How does a small helical protein grip a surface made of a short nonpolar helix, a proline-rich loop and a few positively charged side chains? Such a site mixes groups that prefer to be buried with groups that need water or a polar partner. The target here is a purine-binding chemotaxis protein from Methanomicrobiales, and the binder is a 73-residue minibinder. All structures and outcomes below are inferred from computer predictions, not measured.

Target sequence: MTEGRADGRLSEETIRKVLEERAKKIAEPVTGSVETGIVEVLRFQLAYQEYALETRYVKEVILTGEITPVPGAPPFISGICAVRGRIISLVDLRILFSLPEKGLTDLNRVIVITDGRLTFGILADTITGLGTIPAFLIVPPTPGTDLSWKRYLKGYVSDSLVVLDADSLLSDPALVVEDA

Starting binder: SKSLEELAEEVRYHLENIEKRQGPDSELARGARRRLEYYESEGADKKEARRYHRDFLRYLYEKGLIDEEFFDQ

Predicted complex (target, then binder):
Amino acid sequence: MTEGRADGRLSEETIRKVLEERAKKIAEPVTGSVETGIVEVLRFQLAYQEYALETRYVKEVILTGEITPVPGAPPFISGICAVRGRIISLVDLRILFSLPEKGLTDLNRVIVITDGRLTFGILADTITGLGTIPAFLIVPPTPGTDLSWKRYLKGYVSDSLVVLDADSLLSDPALVVEDA
Amino acid sequence: SKSLEELAEEVRYHLENIEKRQGPDSELARGARRRLEYYESEGADKKEARRYHRDFLRYLYEKGLIDEEFFDQ
């Protein structure tokens, strides 16, 4: 039994079902020229900031279990955990993005992302929902903003939602730990 | 392929019409201005700029403000 924690209107079971249905649709042709202007996302909270990831890269969302530290790993690698019999690395975006430390961070969710070749987990506080975002609403950061992690960013929606570039995360050699 | 300056000129061209039709504070006008600021900044990356620009043009096409030919850049 998953411990009950309210994280908006969407449950882990609902999110899991959506992801399972997406996996089944992979074998079906998609007529989607109209769909190129819409980004389907999973939204989550980390360190009091809301983020979004494209669901096409999200394999599953699980409760955080035991994390095994990896000596010598970069600071943003919290460790490894077992997911369905395989070992994956866990990335702490608070450290990767140099976010201000907050005293209360649960990190009780793992968002497992993959591009079919590489897989790792992103630690999150709360899953806030599934949704779609019109691509034109995703805008660049204000010029002059010092974002050392800009390469992992698709952009912002309003001043409150950070849309991550999962492909950039999965492609960055600094984040790749497949040999560990 | 278009330079950052060419992308900025395209945004400026459309922004005047957008502001008249939808207002200077509309989401489309704000999105256009943020793009213009980015394209003109010292840190702009051409690949990123082309992505933001394509998303902008697609929306203009969906709103009937430009022809389909701008879609294929």

In the starting model, the binder's second and third helices lie against the target's Ala135 to Pro143 stretch and reach Lys154. Every mutation is in the binder, and each trial builds on the best design so far, initially the starting one.

Trial 1. Would p.Arg35Lys + p.Glu37Tyr + p.Asp55Trp be expected to raise or lower binding?

Prediction: Lower it, most likely, and by a lot. Originally, the binder's Arg35 hydrogen-bonds to the backbone of target Phe136, while its Glu37 and Asp55 rest on target Pro143 and Ala135. The variant has no reliable placement on the target, and the three mutations cannot be judged separately.

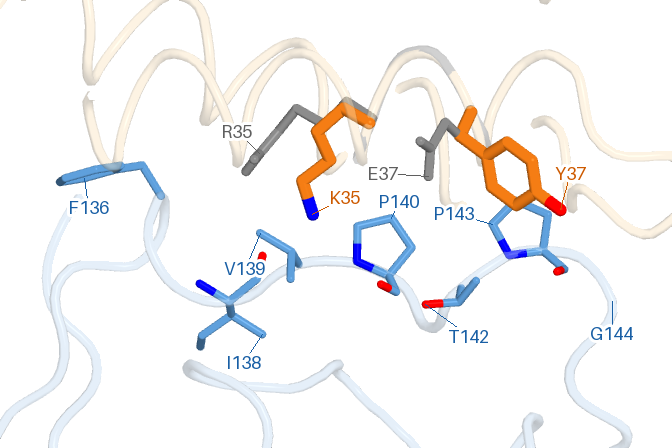
p.Arg35Lys + p.Glu37Tyr overlaid on the earlier pose near target Phe136 and Pro143, with old side chains gray, new ones orange and target residues blue. Dashes in these pictures mark polar contacts in a single prediction; only those that persist from model to model count as bonds in the text.

Trial 2. How does predicted binding shift, if at all, with p.Arg35Phe?

Prediction: It shifts sharply downward. Phenylalanine might seem a natural neighbor for target Phe136, but its ring cannot donate the hydrogen bond that arginine makes to the backbone there. That may be why no convincing complex emerges.

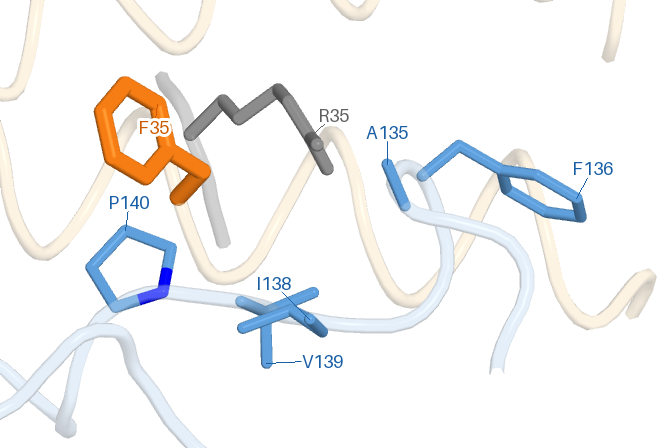
p.Arg35Phe overlaid on the earlier pose near target Ala135, Phe136 and Ile138.

Trial 3. Is p.Glu27Tyr predicted to be a poorer binder than the best design so far?

Prediction: Yes, a much poorer binder. The binder's Glu27, in the second helix, lies against target Leu137. A ring could in principle cover a leucine well, yet the docking becomes uncertain, and the original contact does not explain why.

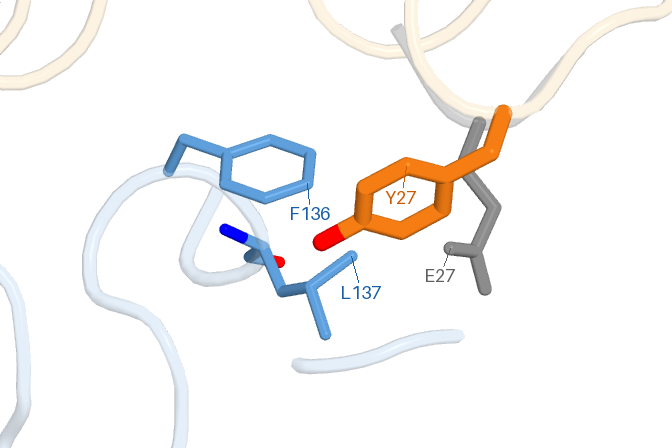
p.Glu27Tyr overlaid on the earlier pose beside target Phe136 and Leu137.

Trial 4. Would ordering p.Ser41Tyr + p.Tyr52Phe + p.Glu62Val be expected to give me a better binder?

Prediction: No, a far worse one, with no dependable pose. The binder's loop residue Ser41 touches target Pro143, and its Glu62 has no steady partner. Its Tyr52 covers target Val139 and Pro140 and hydrogen-bonds to the Lys154 backbone. Phenylalanine lacks the hydroxyl for that bond, though the other mutations may also contribute.

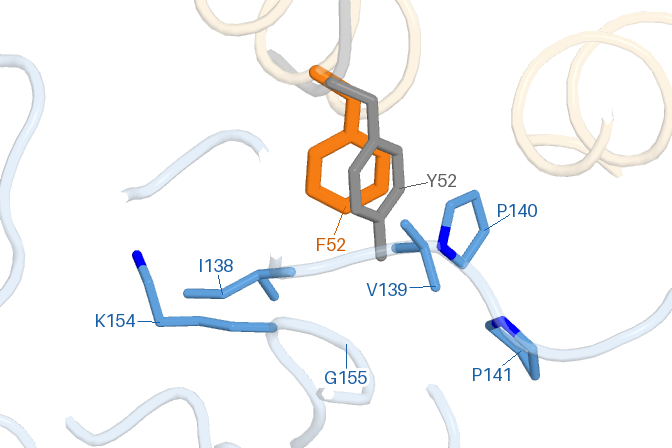
p.Tyr52Phe overlaid on the earlier pose near target Val139, Pro140 and Lys154.

Trial 5. Predicted gain, loss or no change from p.Arg35Ile?

Prediction: A large loss. Isoleucine is short, branched and nonpolar, with no donor for the backbone of target Phe136, and the binder finds no trustworthy position. Hydrophobicity alone seems unable to replace this arginine.

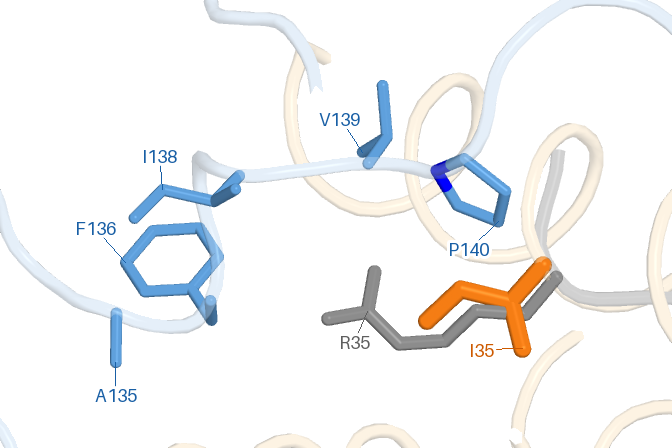
p.Arg35Ile overlaid on the earlier pose near target Phe136 and Val139.

Trial 6. Is p.Arg34Trp + p.Tyr38Phe + p.Tyr52Asp expected to let the binder engage the target more strongly?

Prediction: No, much less strongly. All three original side chains touch target Pro140, and the binder's Arg34 and Tyr52 also hydrogen-bond to the backbones of target Pro140 and Lys154, respectively. Remodelling this cluster leaves the pose unresolved, with no single mutation identifiable as the cause.

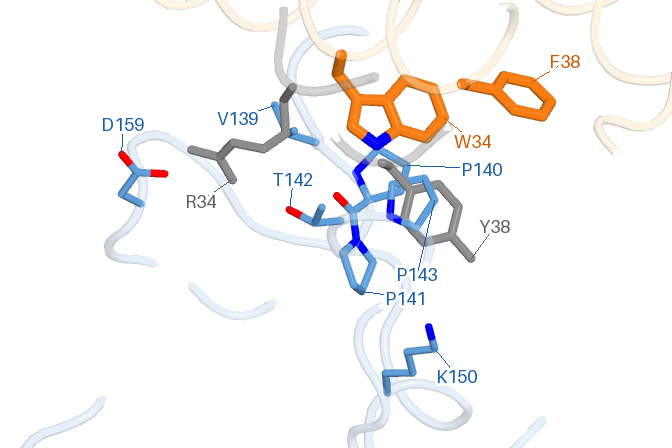
p.Arg34Trp + p.Tyr38Phe beside target Val139, Pro140 and Pro143.

Trial 7. Would p.Arg35Gln be expected to raise or lower binding?

Prediction: Lower it, most likely, by a wide margin. Glutamine can donate hydrogen bonds, but it is shorter than arginine and uncharged, and no credible complex forms. The backbone of target Phe136 may call for arginine's reach or charge as well as a donor.

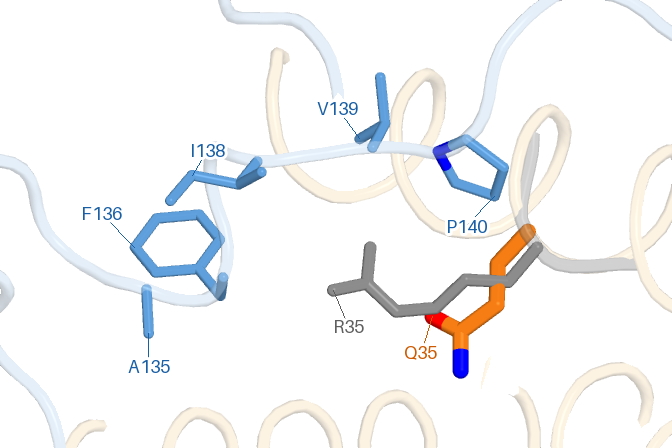
p.Arg35Gln overlaid on the earlier pose near target Ala135 and Phe136.

Trial 8. How does modelled binding shift, if at all, with p.Tyr38Arg?

Prediction: It shifts steeply downward. The binder's Tyr38, in the second helix, sits on target Pro140. Aromatic faces pair well with proline rings, and a flexible, charged arginine is probably a poor substitute; the variant cannot be placed with confidence.

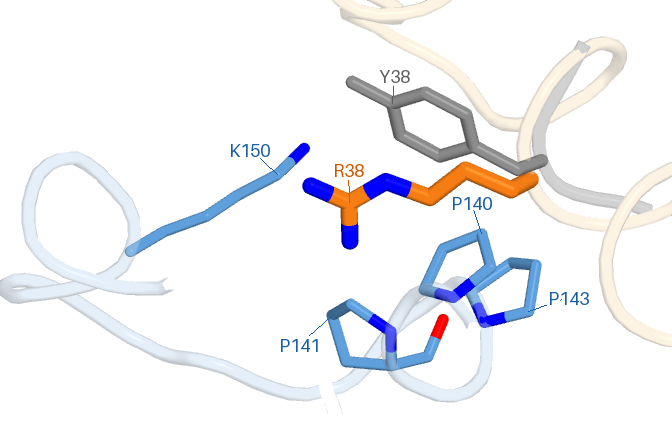
p.Tyr38Arg overlaid on the earlier pose near target Pro140, Pro141 and Pro143.

Trial 9. Is p.Glu48Lys predicted to be a poorer binder than the best design so far?

Prediction: No, it is a much better binder. Glu48, in the binder's third helix, has no lasting target contact, whereas Lys48 hydrogen-bonds to the backbones of target Lys150 and Leu153. Adding positive charge near a lysine may look unpromising, but backbone carbonyl oxygens accept hydrogen bonds from an ammonium group and repel a carboxylate, which plausibly explains the gain. This mutation is carried forward.

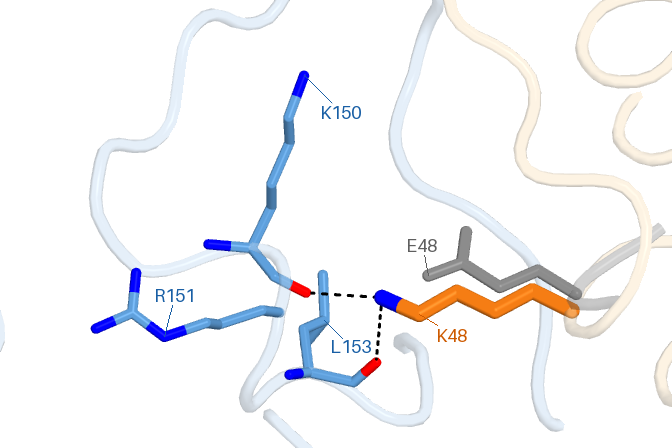
p.Glu48Lys beside target Lys150, Arg151 and Leu153.

Trial 10. Would ordering p.Leu28Val + p.Arg35Ser + p.Phe56Leu be expected to give me a better binder?

Prediction: No, a far worse one. Three binder side chains around target Phe136 shrink together: Leu28, which presses against it, Arg35, which bonds to its backbone, and Phe56, which only grazes it. The docking becomes unreliable, consistent with earlier Arg35 replacements, although the blame cannot be divided.

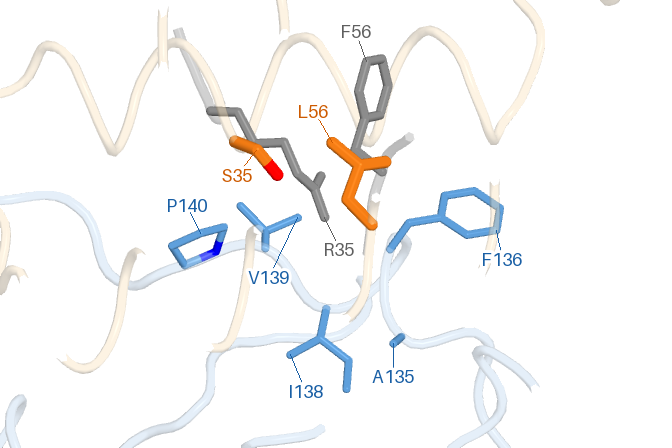
p.Arg35Ser + p.Phe56Leu around target Phe136.

Trial 11. Predicted gain, loss or no change from p.Arg35Gln, now alongside Lys48?

Prediction: A large loss. Again no firm pose emerges. The binder's Lys48 apparently cannot compensate for giving up arginine's bond to the backbone of target Phe136.

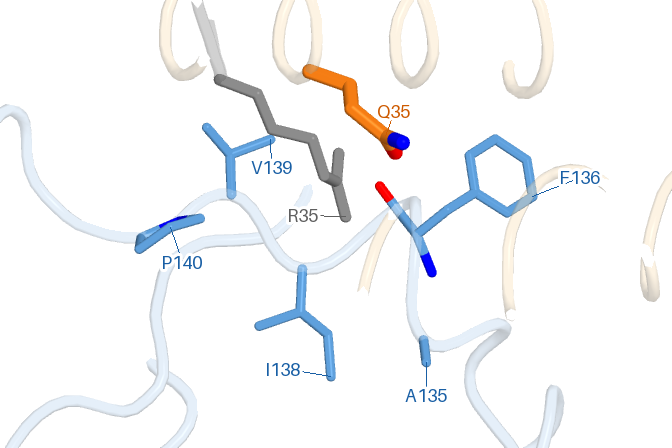
p.Arg35Gln near target Phe136, Ile138 and Val139.

Trial 12. Is p.Ser41Leu + p.Tyr52Asp + p.Asp55Arg expected to let the binder engage the target more strongly?

Prediction: No, far less strongly. The binder adopts a different pose. Its Leu41 touches target Thr142 as well as Pro143, but positions 52 and 55 both move onto target Phe136, the first leaving Val139, Pro140 and Lys154, the second leaving Ala135. New contacts need not mean a better interface.

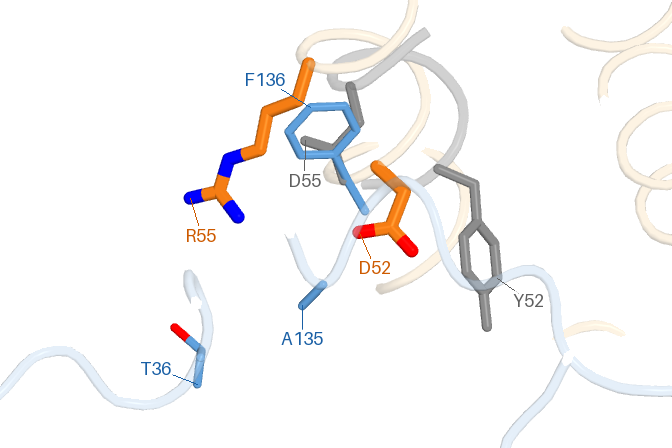
p.Tyr52Asp + p.Asp55Arg near target Thr36, Ala135 and Phe136, with the old binder overlaid on the new pose.

Trial 13. Would p.Asp55Glu be expected to raise or lower binding?

Prediction: Lower it, most likely, and substantially. The binder's Asp55, in the third helix, rests on target Ala135. Glutamate keeps the charge and adds just one methylene, yet the placement turns uncertain. The fit may be sensitive to length, but the contacts do not settle this.

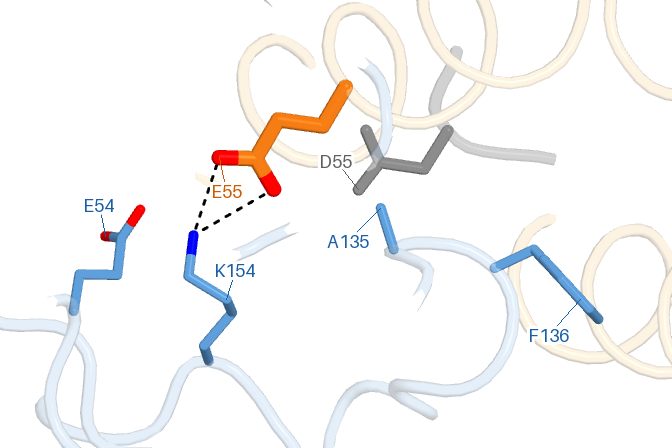
p.Asp55Glu near target Glu54, Ala135 and Lys154.

Trial 14. How does predicted binding shift, if at all, with p.Asp55Trp alone?

Prediction: It shifts plainly downward. Tryptophan keeps the contact with target Ala135 and adds Ile138 and Lys154, so lost packing is no explanation. Since the much bulkier tryptophan fares less badly than glutamate, simple crowding cannot be the whole story either.

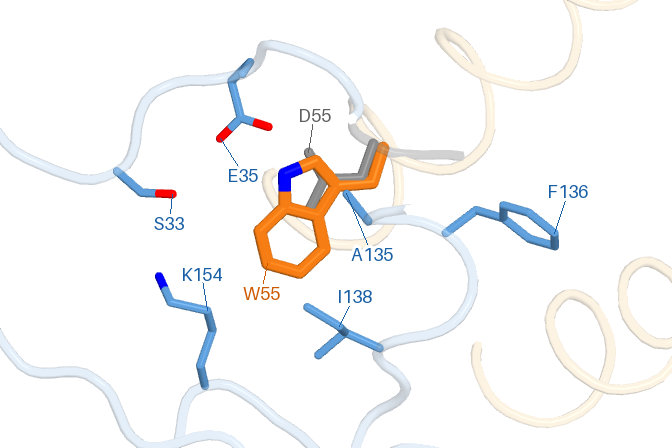
p.Asp55Trp beside target Ala135, Ile138 and Lys154.

Trial 15. Is p.Arg34Tyr predicted to be a poorer binder than the best design so far?

Prediction: Yes, a much poorer binder. In the Lys48 design, the binder's Arg34 lies on target Val139, hydrogen-bonds to the Pro140 backbone and forms a salt bridge with Asp159. Tyrosine cannot form that salt bridge, and in this setting the variant has no secure pose.

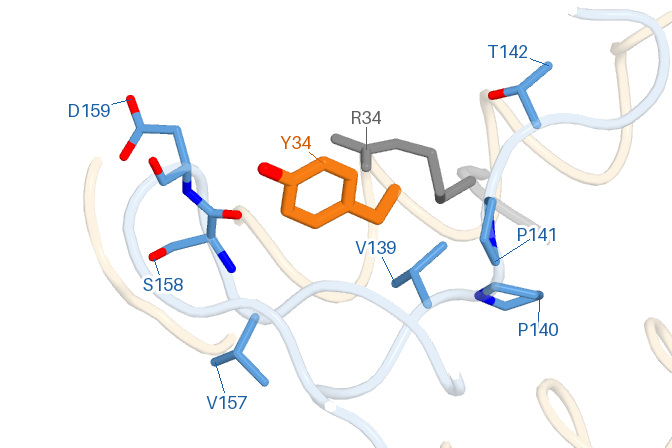
p.Arg34Tyr near target Val139, Pro140 and Asp159.

Trial 16. Would ordering p.Gly31Ala + p.Arg34Tyr + p.Arg58Leu be expected to give me a better binder?

Prediction: Yes, a plainly better binder. The binder's Gly31 only brushes target Val139, whereas Ala31 sets a methyl group against Phe136; alanine also favors a helix more than glycine does. Binder Tyr34 keeps the Val139 contact without arginine's polar bonds. Binder Leu58 meets target Thr36, replacing Arg58's packing and backbone hydrogen bond with target Glu35.

Because p.Arg34Tyr alone does badly, one or both companions must offset or alter its effect, perhaps through better nonpolar packing. Neither is tested alone. All three mutations are carried forward.

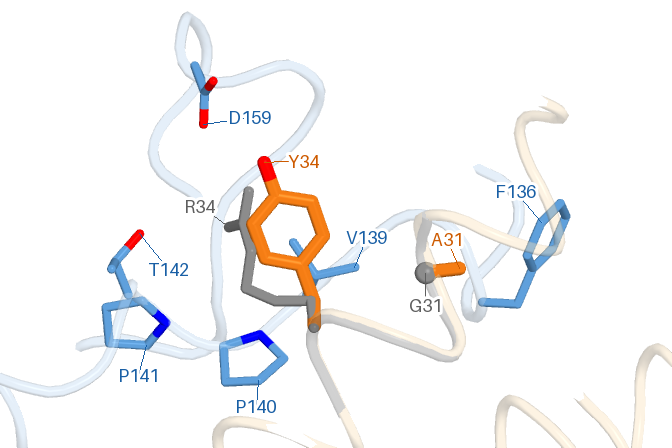
p.Gly31Ala + p.Arg34Tyr near target Phe136, Val139 and Asp159.

Trial 17. Predicted gain, loss or no change from p.Tyr52Asn?

Prediction: A large loss. Asparagine is polar, but probably too small to cover target Val139 and Pro140 while reaching the Lys154 backbone as tyrosine does. The modelled complex loses its definition.

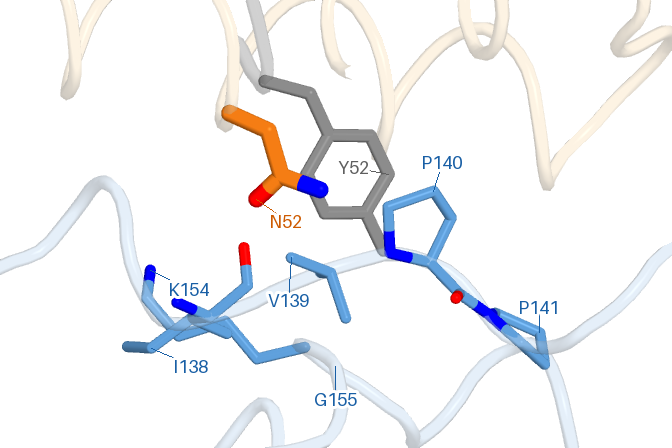
p.Tyr52Asn overlaid on the earlier pose near target Val139, Pro140 and Lys154.

Trial 18. Is p.Lys48Tyr + p.Tyr52Val + p.Phe56Val expected to let the binder engage the target more strongly?

Prediction: No, much less strongly. The pose changes, with binder Tyr48 touching target Pro140 and bonding to the Ile138 backbone, and binder Val52 and Val56 settling on target Phe136. The bonds from positions 48 and 52 to target Lys150, Leu153 and Lys154 are gone, a plausible reason for the decline.

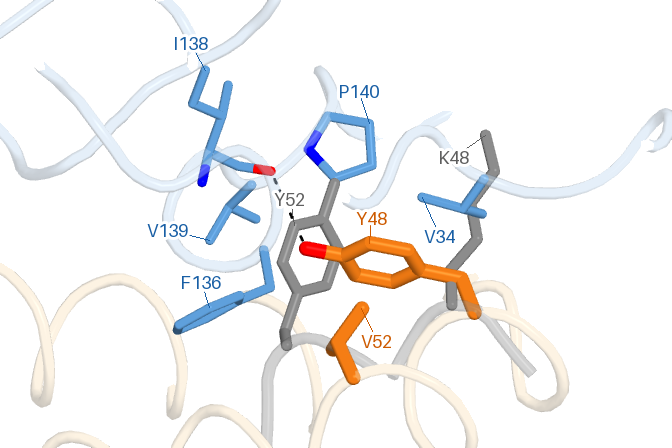
p.Lys48Tyr + p.Tyr52Val near target Phe136, Ile138 and Pro140, with the old binder overlaid on the new pose.

The best design overall comes from trial 16 and carries p.Gly31Ala + p.Arg34Tyr + p.Glu48Lys + p.Arg58Leu. Its interface is modelled with confidence, and it is predicted to bind far better than the starting design.

Final binder: SKSLEELAEEVRYHLENIEKRQGPDSELARAARYRLEYYESEGADKKKARRYHRDFLLYLYEKGLIDEEFFDQ

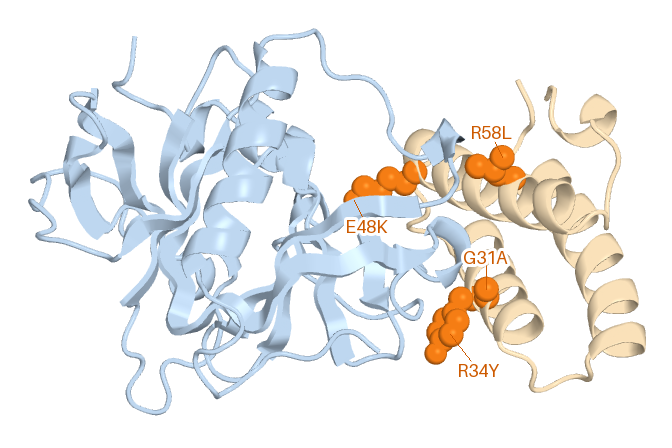
The whole final complex, with the target pale blue, the binder pale orange and side chains that differ from the start shown as orange spheres.

What, then, does this target want? The predictions favor long hydrogen-bond donors aimed at its exposed backbone: binder Arg35 to target Phe136, binder Lys48 to target Lys150 and Leu153, and binder Tyr52 to target Lys154. Between these anchors they favor close packing, with the binder's Tyr38 and Tyr52 rings on target Pro140, and its Leu28, Ala31 and Tyr59 around target Phe136. Binder Ala31, Tyr34 and Leu58 are supported as a set, with Tyr34 on target Val139 and Leu58 on target Thr36.

The predictions argue against replacing binder Arg35 with nonpolar or shorter side chains, giving up the tyrosines at 38 and 52, returning to an acid at 48, or introducing Tyr34 without its companions. They also favor keeping binder Glu27 and Asp55, where the larger replacements tried do worse, even when they touch more of the target.